The target is an ArsR family transcriptional regulator from Nitrososphaerota.

Target sequence: MNEDFDKRQMMDVLVDPNVSVILSELEDGEKDSIYLTKKLQISEDEIKSRLSYVTEHGFVIVRQDGKSTSFSVDRDKLNKIMESDENFASVVDGLTELDQFLN

Starting nanobody, numbered sequentially rather than by an antibody scheme: QLQLVESGGGLVQAGGSMRLSCAASRNVRHMPMGWHRQAPGKQRELVAKILLGYTGYADSVKGRFTISRDNTKNTVYLQMNSLKVEDTAVYYCAALDKEEGAAYWGQGTQVTVSS

Every structure and binding outcome described here is computed, not measured.

The first round takes the starting nanobody as the template, the best design so far, and makes Leu96Ile in CDR3, where the leucine rests against target Leu95. Predicted affinity is essentially unchanged, and the template keeps Leu96. The isoleucine touches target Val92 and Leu95, suggesting that either aliphatic side chain suits this patch.

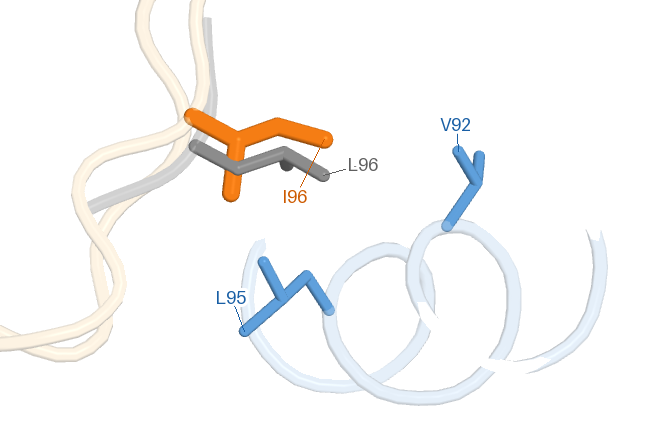
Leu96Ile beside target Val92 and Leu95, with the old side chain gray, the new one orange and target residues blue. Each close-up shows one of several predicted models, with close polar atoms joined by dashes; only those that persist from model to model count as bonds in the text.

Round 2 tests Tyr54Trp in CDR2. The tyrosine hydrogen-bonds to target Arg75 and lies against Leu78, Asn79 and Met82. The substitution is computed to be unfavorable and is dropped. The variant cannot be placed reliably on the target; plausibly the larger ring fits poorly and cannot reproduce the hydrogen bond.

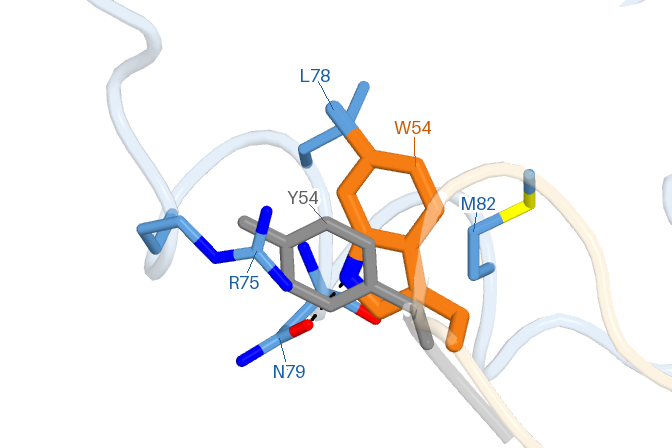
Tyr54Trp with target Arg75, Leu78, Asn79 and Met82.

Leu52His, in round 3, replaces a CDR2 leucine that contacts target Ser20, Leu23 and Ser24. Predicted affinity falls, so Leu52 stays. No dependable complex emerges, but a flat, polar imidazole may be a poor match for the helix surface around target Leu23.

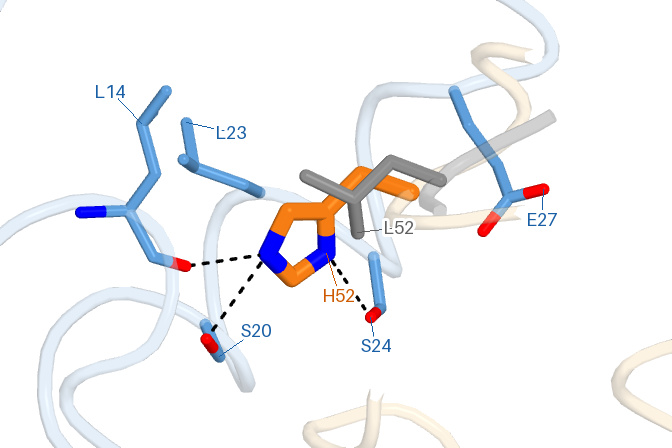
Leu52His with target Ser20, Leu23 and Ser24.

Round 4 makes Lys98Gly in CDR3, where the lysine forms a salt bridge with target Asp12 and touches Val15. The result is a predicted loss, and the lysine is retained. The variant's binding mode is uncertain, though glycine can supply neither the charge nor the aliphatic stem, which probably explains the cost.

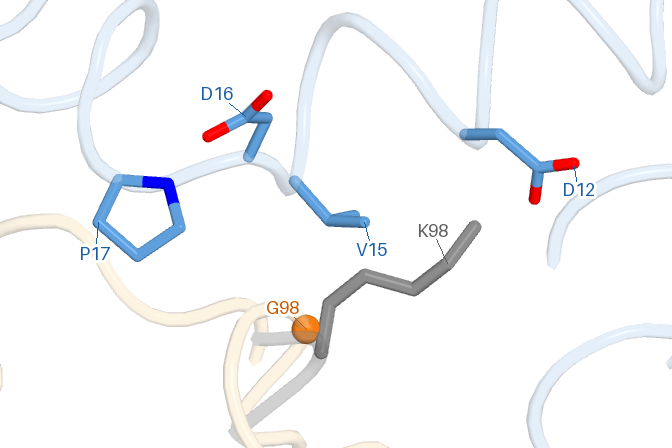
Lys98Gly with target Asp12, Val15, Asp16 and Pro17.

In round 5, His30Thr alters a CDR1 residue that lies over target Pro17, Ser20 and Val21 and hydrogen-bonds to Ser20 through its backbone. The substitution is expected to hurt and is set aside. The model gives no trustworthy placement; threonine is perhaps too short to cover the same surface.

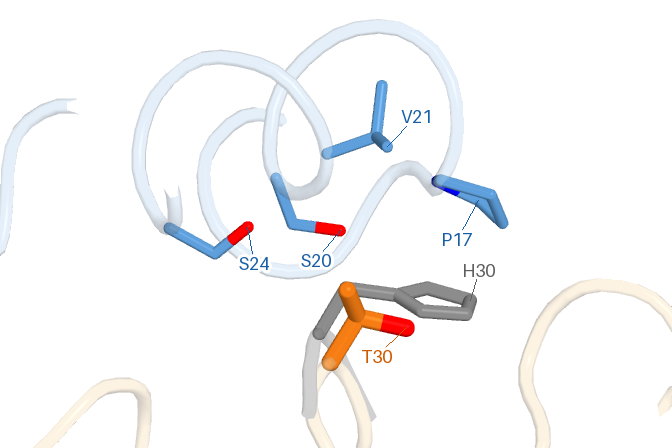
His30Thr with target Pro17, Ser20, Val21 and Ser24.

Round 6 introduces Arg29His in CDR1. The arginine leans on target Ser24, hydrogen-bonds to its backbone and forms a salt bridge with Glu27. Predicted affinity falls, and the template is unchanged. New contacts cannot be assigned with confidence, but a shorter, mostly neutral histidine is unlikely to sustain the salt bridge.

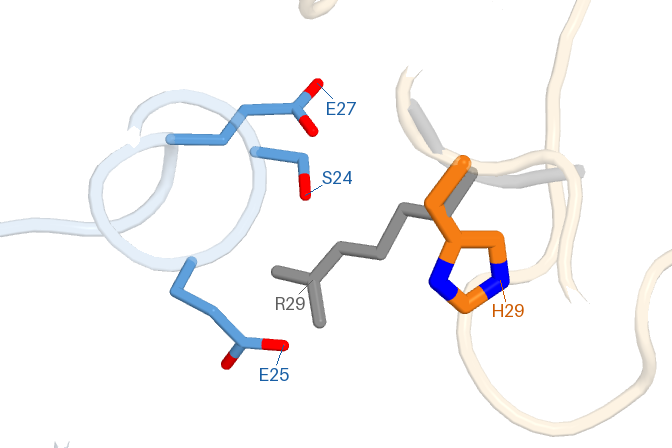
Arg29His with target Ser24, Glu25 and Glu27.

Glu99Gln, in round 7, neutralizes a CDR3 side chain that rests on target Pro17. It is computed to be neutral and is not adopted. Glutamine makes the same contact, so the charge here appears to matter little.

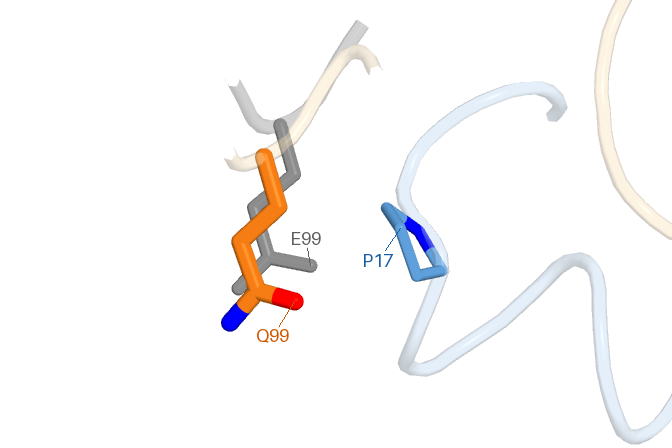
Glu99Gln with target Pro17.

Round 8 tests Gly101Tyr at a CDR3 position that only grazes target Leu98. Predicted affinity holds about level, and the glycine remains. The tyrosine settles against target Leu98, while binder Leu96 gains contact with target Val91 and binder Ala103 leaves target Asp99. These and other small changes may offset one another.

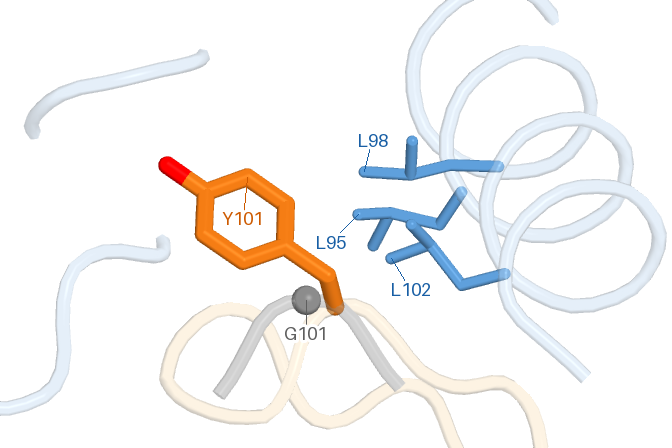
Gly101Tyr with target Leu95, Leu98 and Leu102.

Round 9 makes Arg29Glu, reversing the charge of the residue that engages target Ser24 and Glu27. This brings a predicted loss, so Arg29 stays. No reliable arrangement is found, but a carboxylate would probably be repelled by target Glu27. Both substitutions at this position point to a preference for a long, positive side chain.

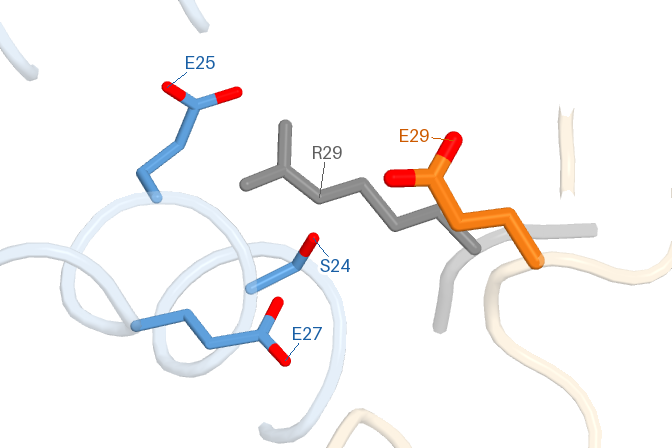
Arg29Glu with target Ser24, Glu25 and Glu27.

In round 10, Gly53Tyr adds a ring to a CDR2 residue whose backbone hydrogen-bonds to target Glu27. The substitution is computed to be unfavorable and is discarded. The complex is too uncertain to interpret; the loop may lack room for the ring or need a conformation that favors glycine.

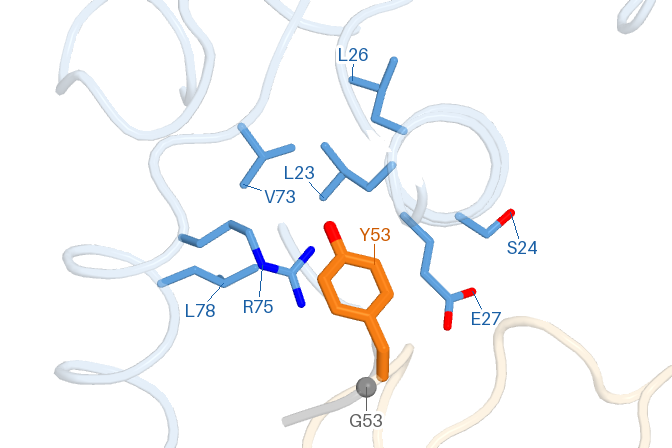
Gly53Tyr with target Leu23, Glu27, Arg75 and Leu78.

Round 11 introduces Leu51Phe in CDR2, where the leucine touches target Val15 and Met82. Predicted affinity rises sharply, and this variant becomes the template. Phenylalanine keeps both contacts and also reaches target Leu14, probably filling a hydrophobic recess between helices more completely. Framework Asp59 and Lys62 no longer interact with target Asp85, but the same happens in rounds 1, 7 and 8, making that an unlikely cause.

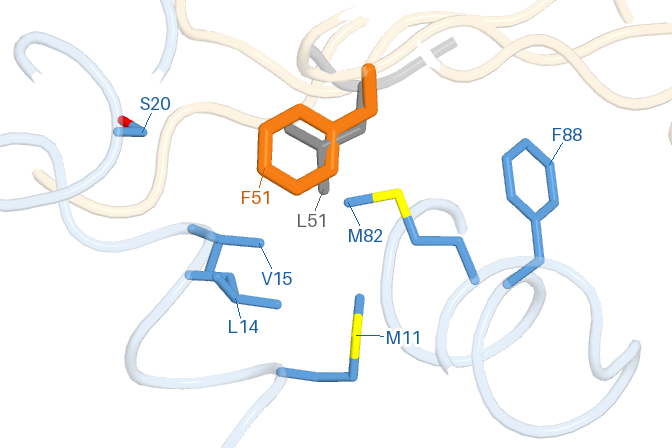
Leu51Phe with target Met11, Leu14, Val15 and Met82.

Round 12 makes Ala103Ile in CDR3 of the Phe51 template, where the alanine scarcely reaches target Leu95. No appreciable change in affinity is predicted, and Ala103 is kept. Isoleucine meets target Phe101, a contact that seems too peripheral to contribute much.

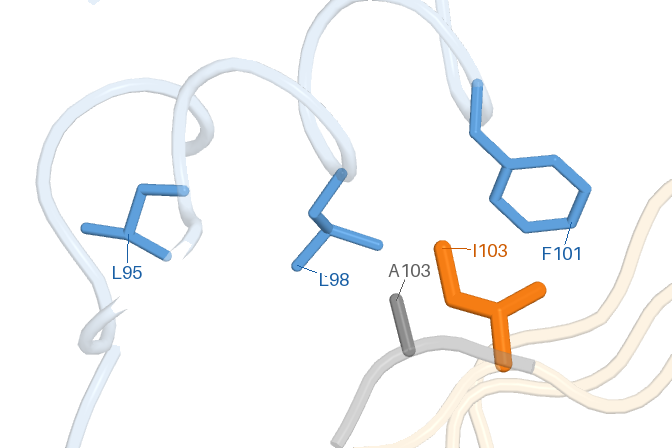
Ala103Ile with target Leu95, Leu98 and Phe101.

Pro32Leu, in round 13, replaces a CDR1 proline that sits against target Val15. The outcome is a predicted gain, and Leu32 joins Phe51 in the template. Leucine contacts target Met11, Val15 and Phe88, and the nanobody shifts on the target. Binder Lys49 gains contact with target Met82, and binder Tyr54 with target Arg75 and Leu78. Binder Arg29 gives up a salt bridge to target Glu25 but escapes the like charge of target Lys39, and binder Leu52 loses a backbone hydrogen bond to target Arg75. Broader hydrophobic coverage is a likely reason, although its effect cannot be separated from the shift.

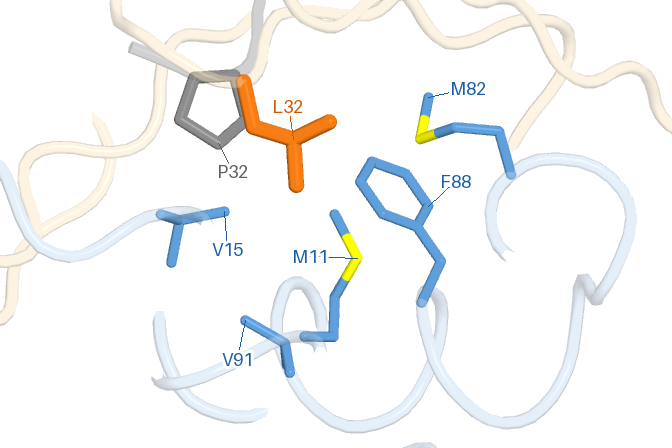
Pro32Leu with target Met11, Val15, Met82 and Phe88.

Round 14 tests Thr55Leu in CDR2, where the threonine lightly brushes target Met82 and Glu83. The substitution is expected to hurt and is not carried forward. Leucine makes only marginal contact with target Met82, and the contacts do not explain the result.

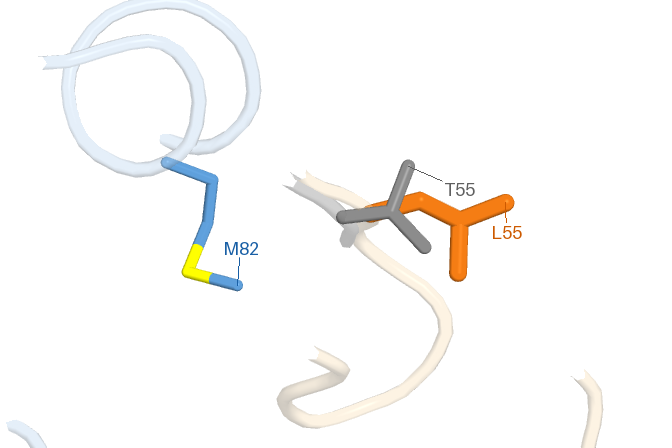
Thr55Leu with target Met82.

In round 15, Gly101Asn changes a CDR3 glycine that now just skims target Leu95. Computed affinity is about the same, leaving the template as it is. Asparagine lies against target Leu95, but as with tyrosine, added contact from this position appears to count for little.

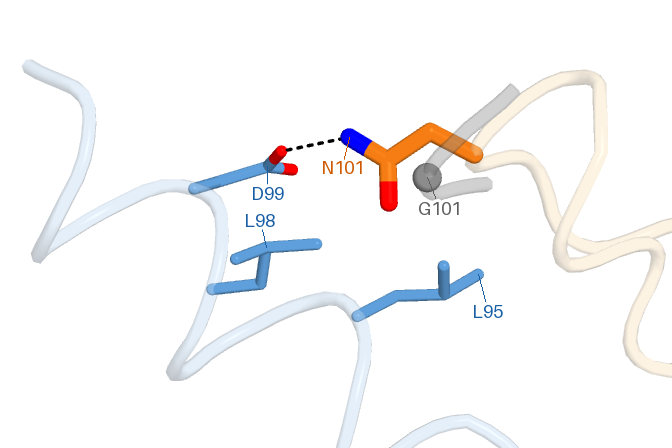
Gly101Asn with target Leu95, Leu98 and Asp99.

Round 16 makes Glu99Gly, removing the CDR3 side chain that meets target Pro17. This is computed to be favorable, and Gly99 enters the template. Glycine hardly contacts the proline, and binder Leu96 loses contact with target Val15, so the contacts offer no direct explanation. Since glutamine is neutral on the earlier template, reduced bulk or greater backbone freedom is a likelier cause than loss of charge.

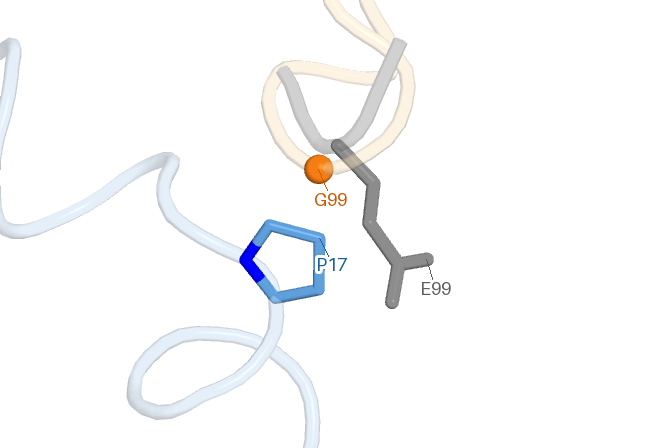
Glu99Gly with target Pro17.

Asp97Phe, in round 17, alters a CDR3 aspartate in glancing contact with target Pro17. Predicted affinity falls, and Asp97 is retained. The ring rests on the proline, but binder Lys98 loses its salt bridge to target Asp12. The new contact may come at the price of the loop geometry that positions the lysine.

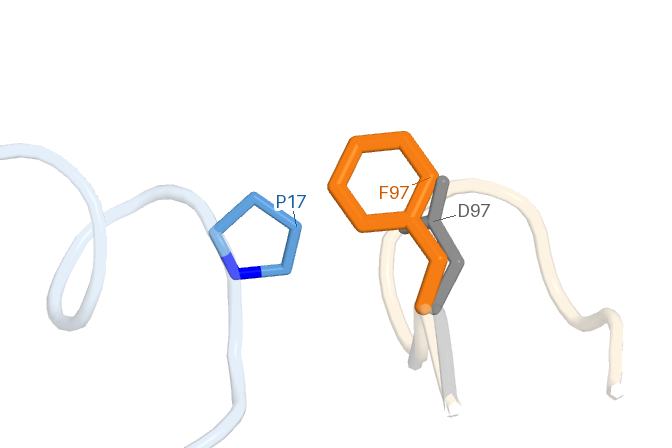
Asp97Phe with target Pro17.

The best design overall carries Leu51Phe, Pro32Leu and Glu99Gly. Its predicted affinity is far above that of the starting nanobody, and its interface is modelled with confidence.

Final sequence: QLQLVESGGGLVQAGGSMRLSCAASRNVRHMLMGWHRQAPGKQRELVAKIFLGYTGYADSVKGRFTISRDNTKNTVYLQMNSLKVEDTAVYYCAALDKGEGAAYWGQGTQVTVSS

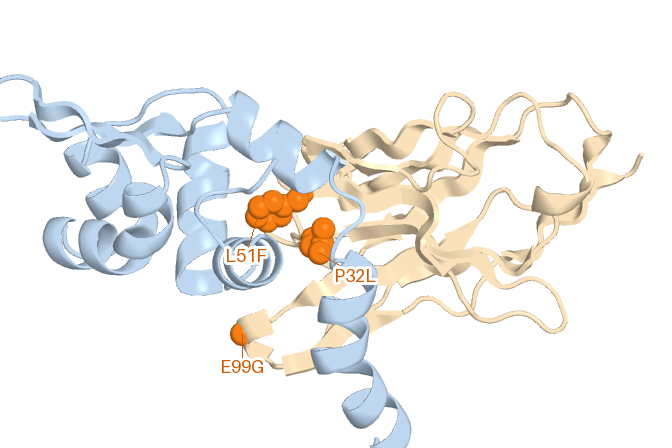
The final complex, with the target pale blue, the binder pale orange and the side chains that differ from the start as orange spheres.

The predictions favor a binder that covers the hydrophobic surface formed by target Met11, Leu14, Val15 and Met82 with sizeable nonpolar side chains: aromatic Phe51 above all, supported by aliphatic Leu32. Beside this patch, binder Leu46 and Lys49 contact target Phe88, though neither is varied here. Along the target helix from Pro17 to Ser24, the models prefer the ring of binder His30 and the aliphatic side chain of binder Leu52. At binder position 54 they prefer tyrosine, which hydrogen-bonds to target Arg75 while lying against Leu78, Asn79 and Met82.

Long, positive side chains are favored opposite the target's acidic residues. In the final model, binder Arg29 and framework Arg69 pair with target Glu27, and binder Lys98 pairs with target Asp12 and Asp16. Glycine is the preferred residue among those tried at binder positions 53 and 99.

The predictions argue against removing the binder's positive charge at 29 or 98, shortening His30, making position 52 polar, or placing the bulkier residues tested at 53, 54, 55 and 97. Extra contact from binder positions 96, 101 and 103 with the target's C-terminal region is expected to add little.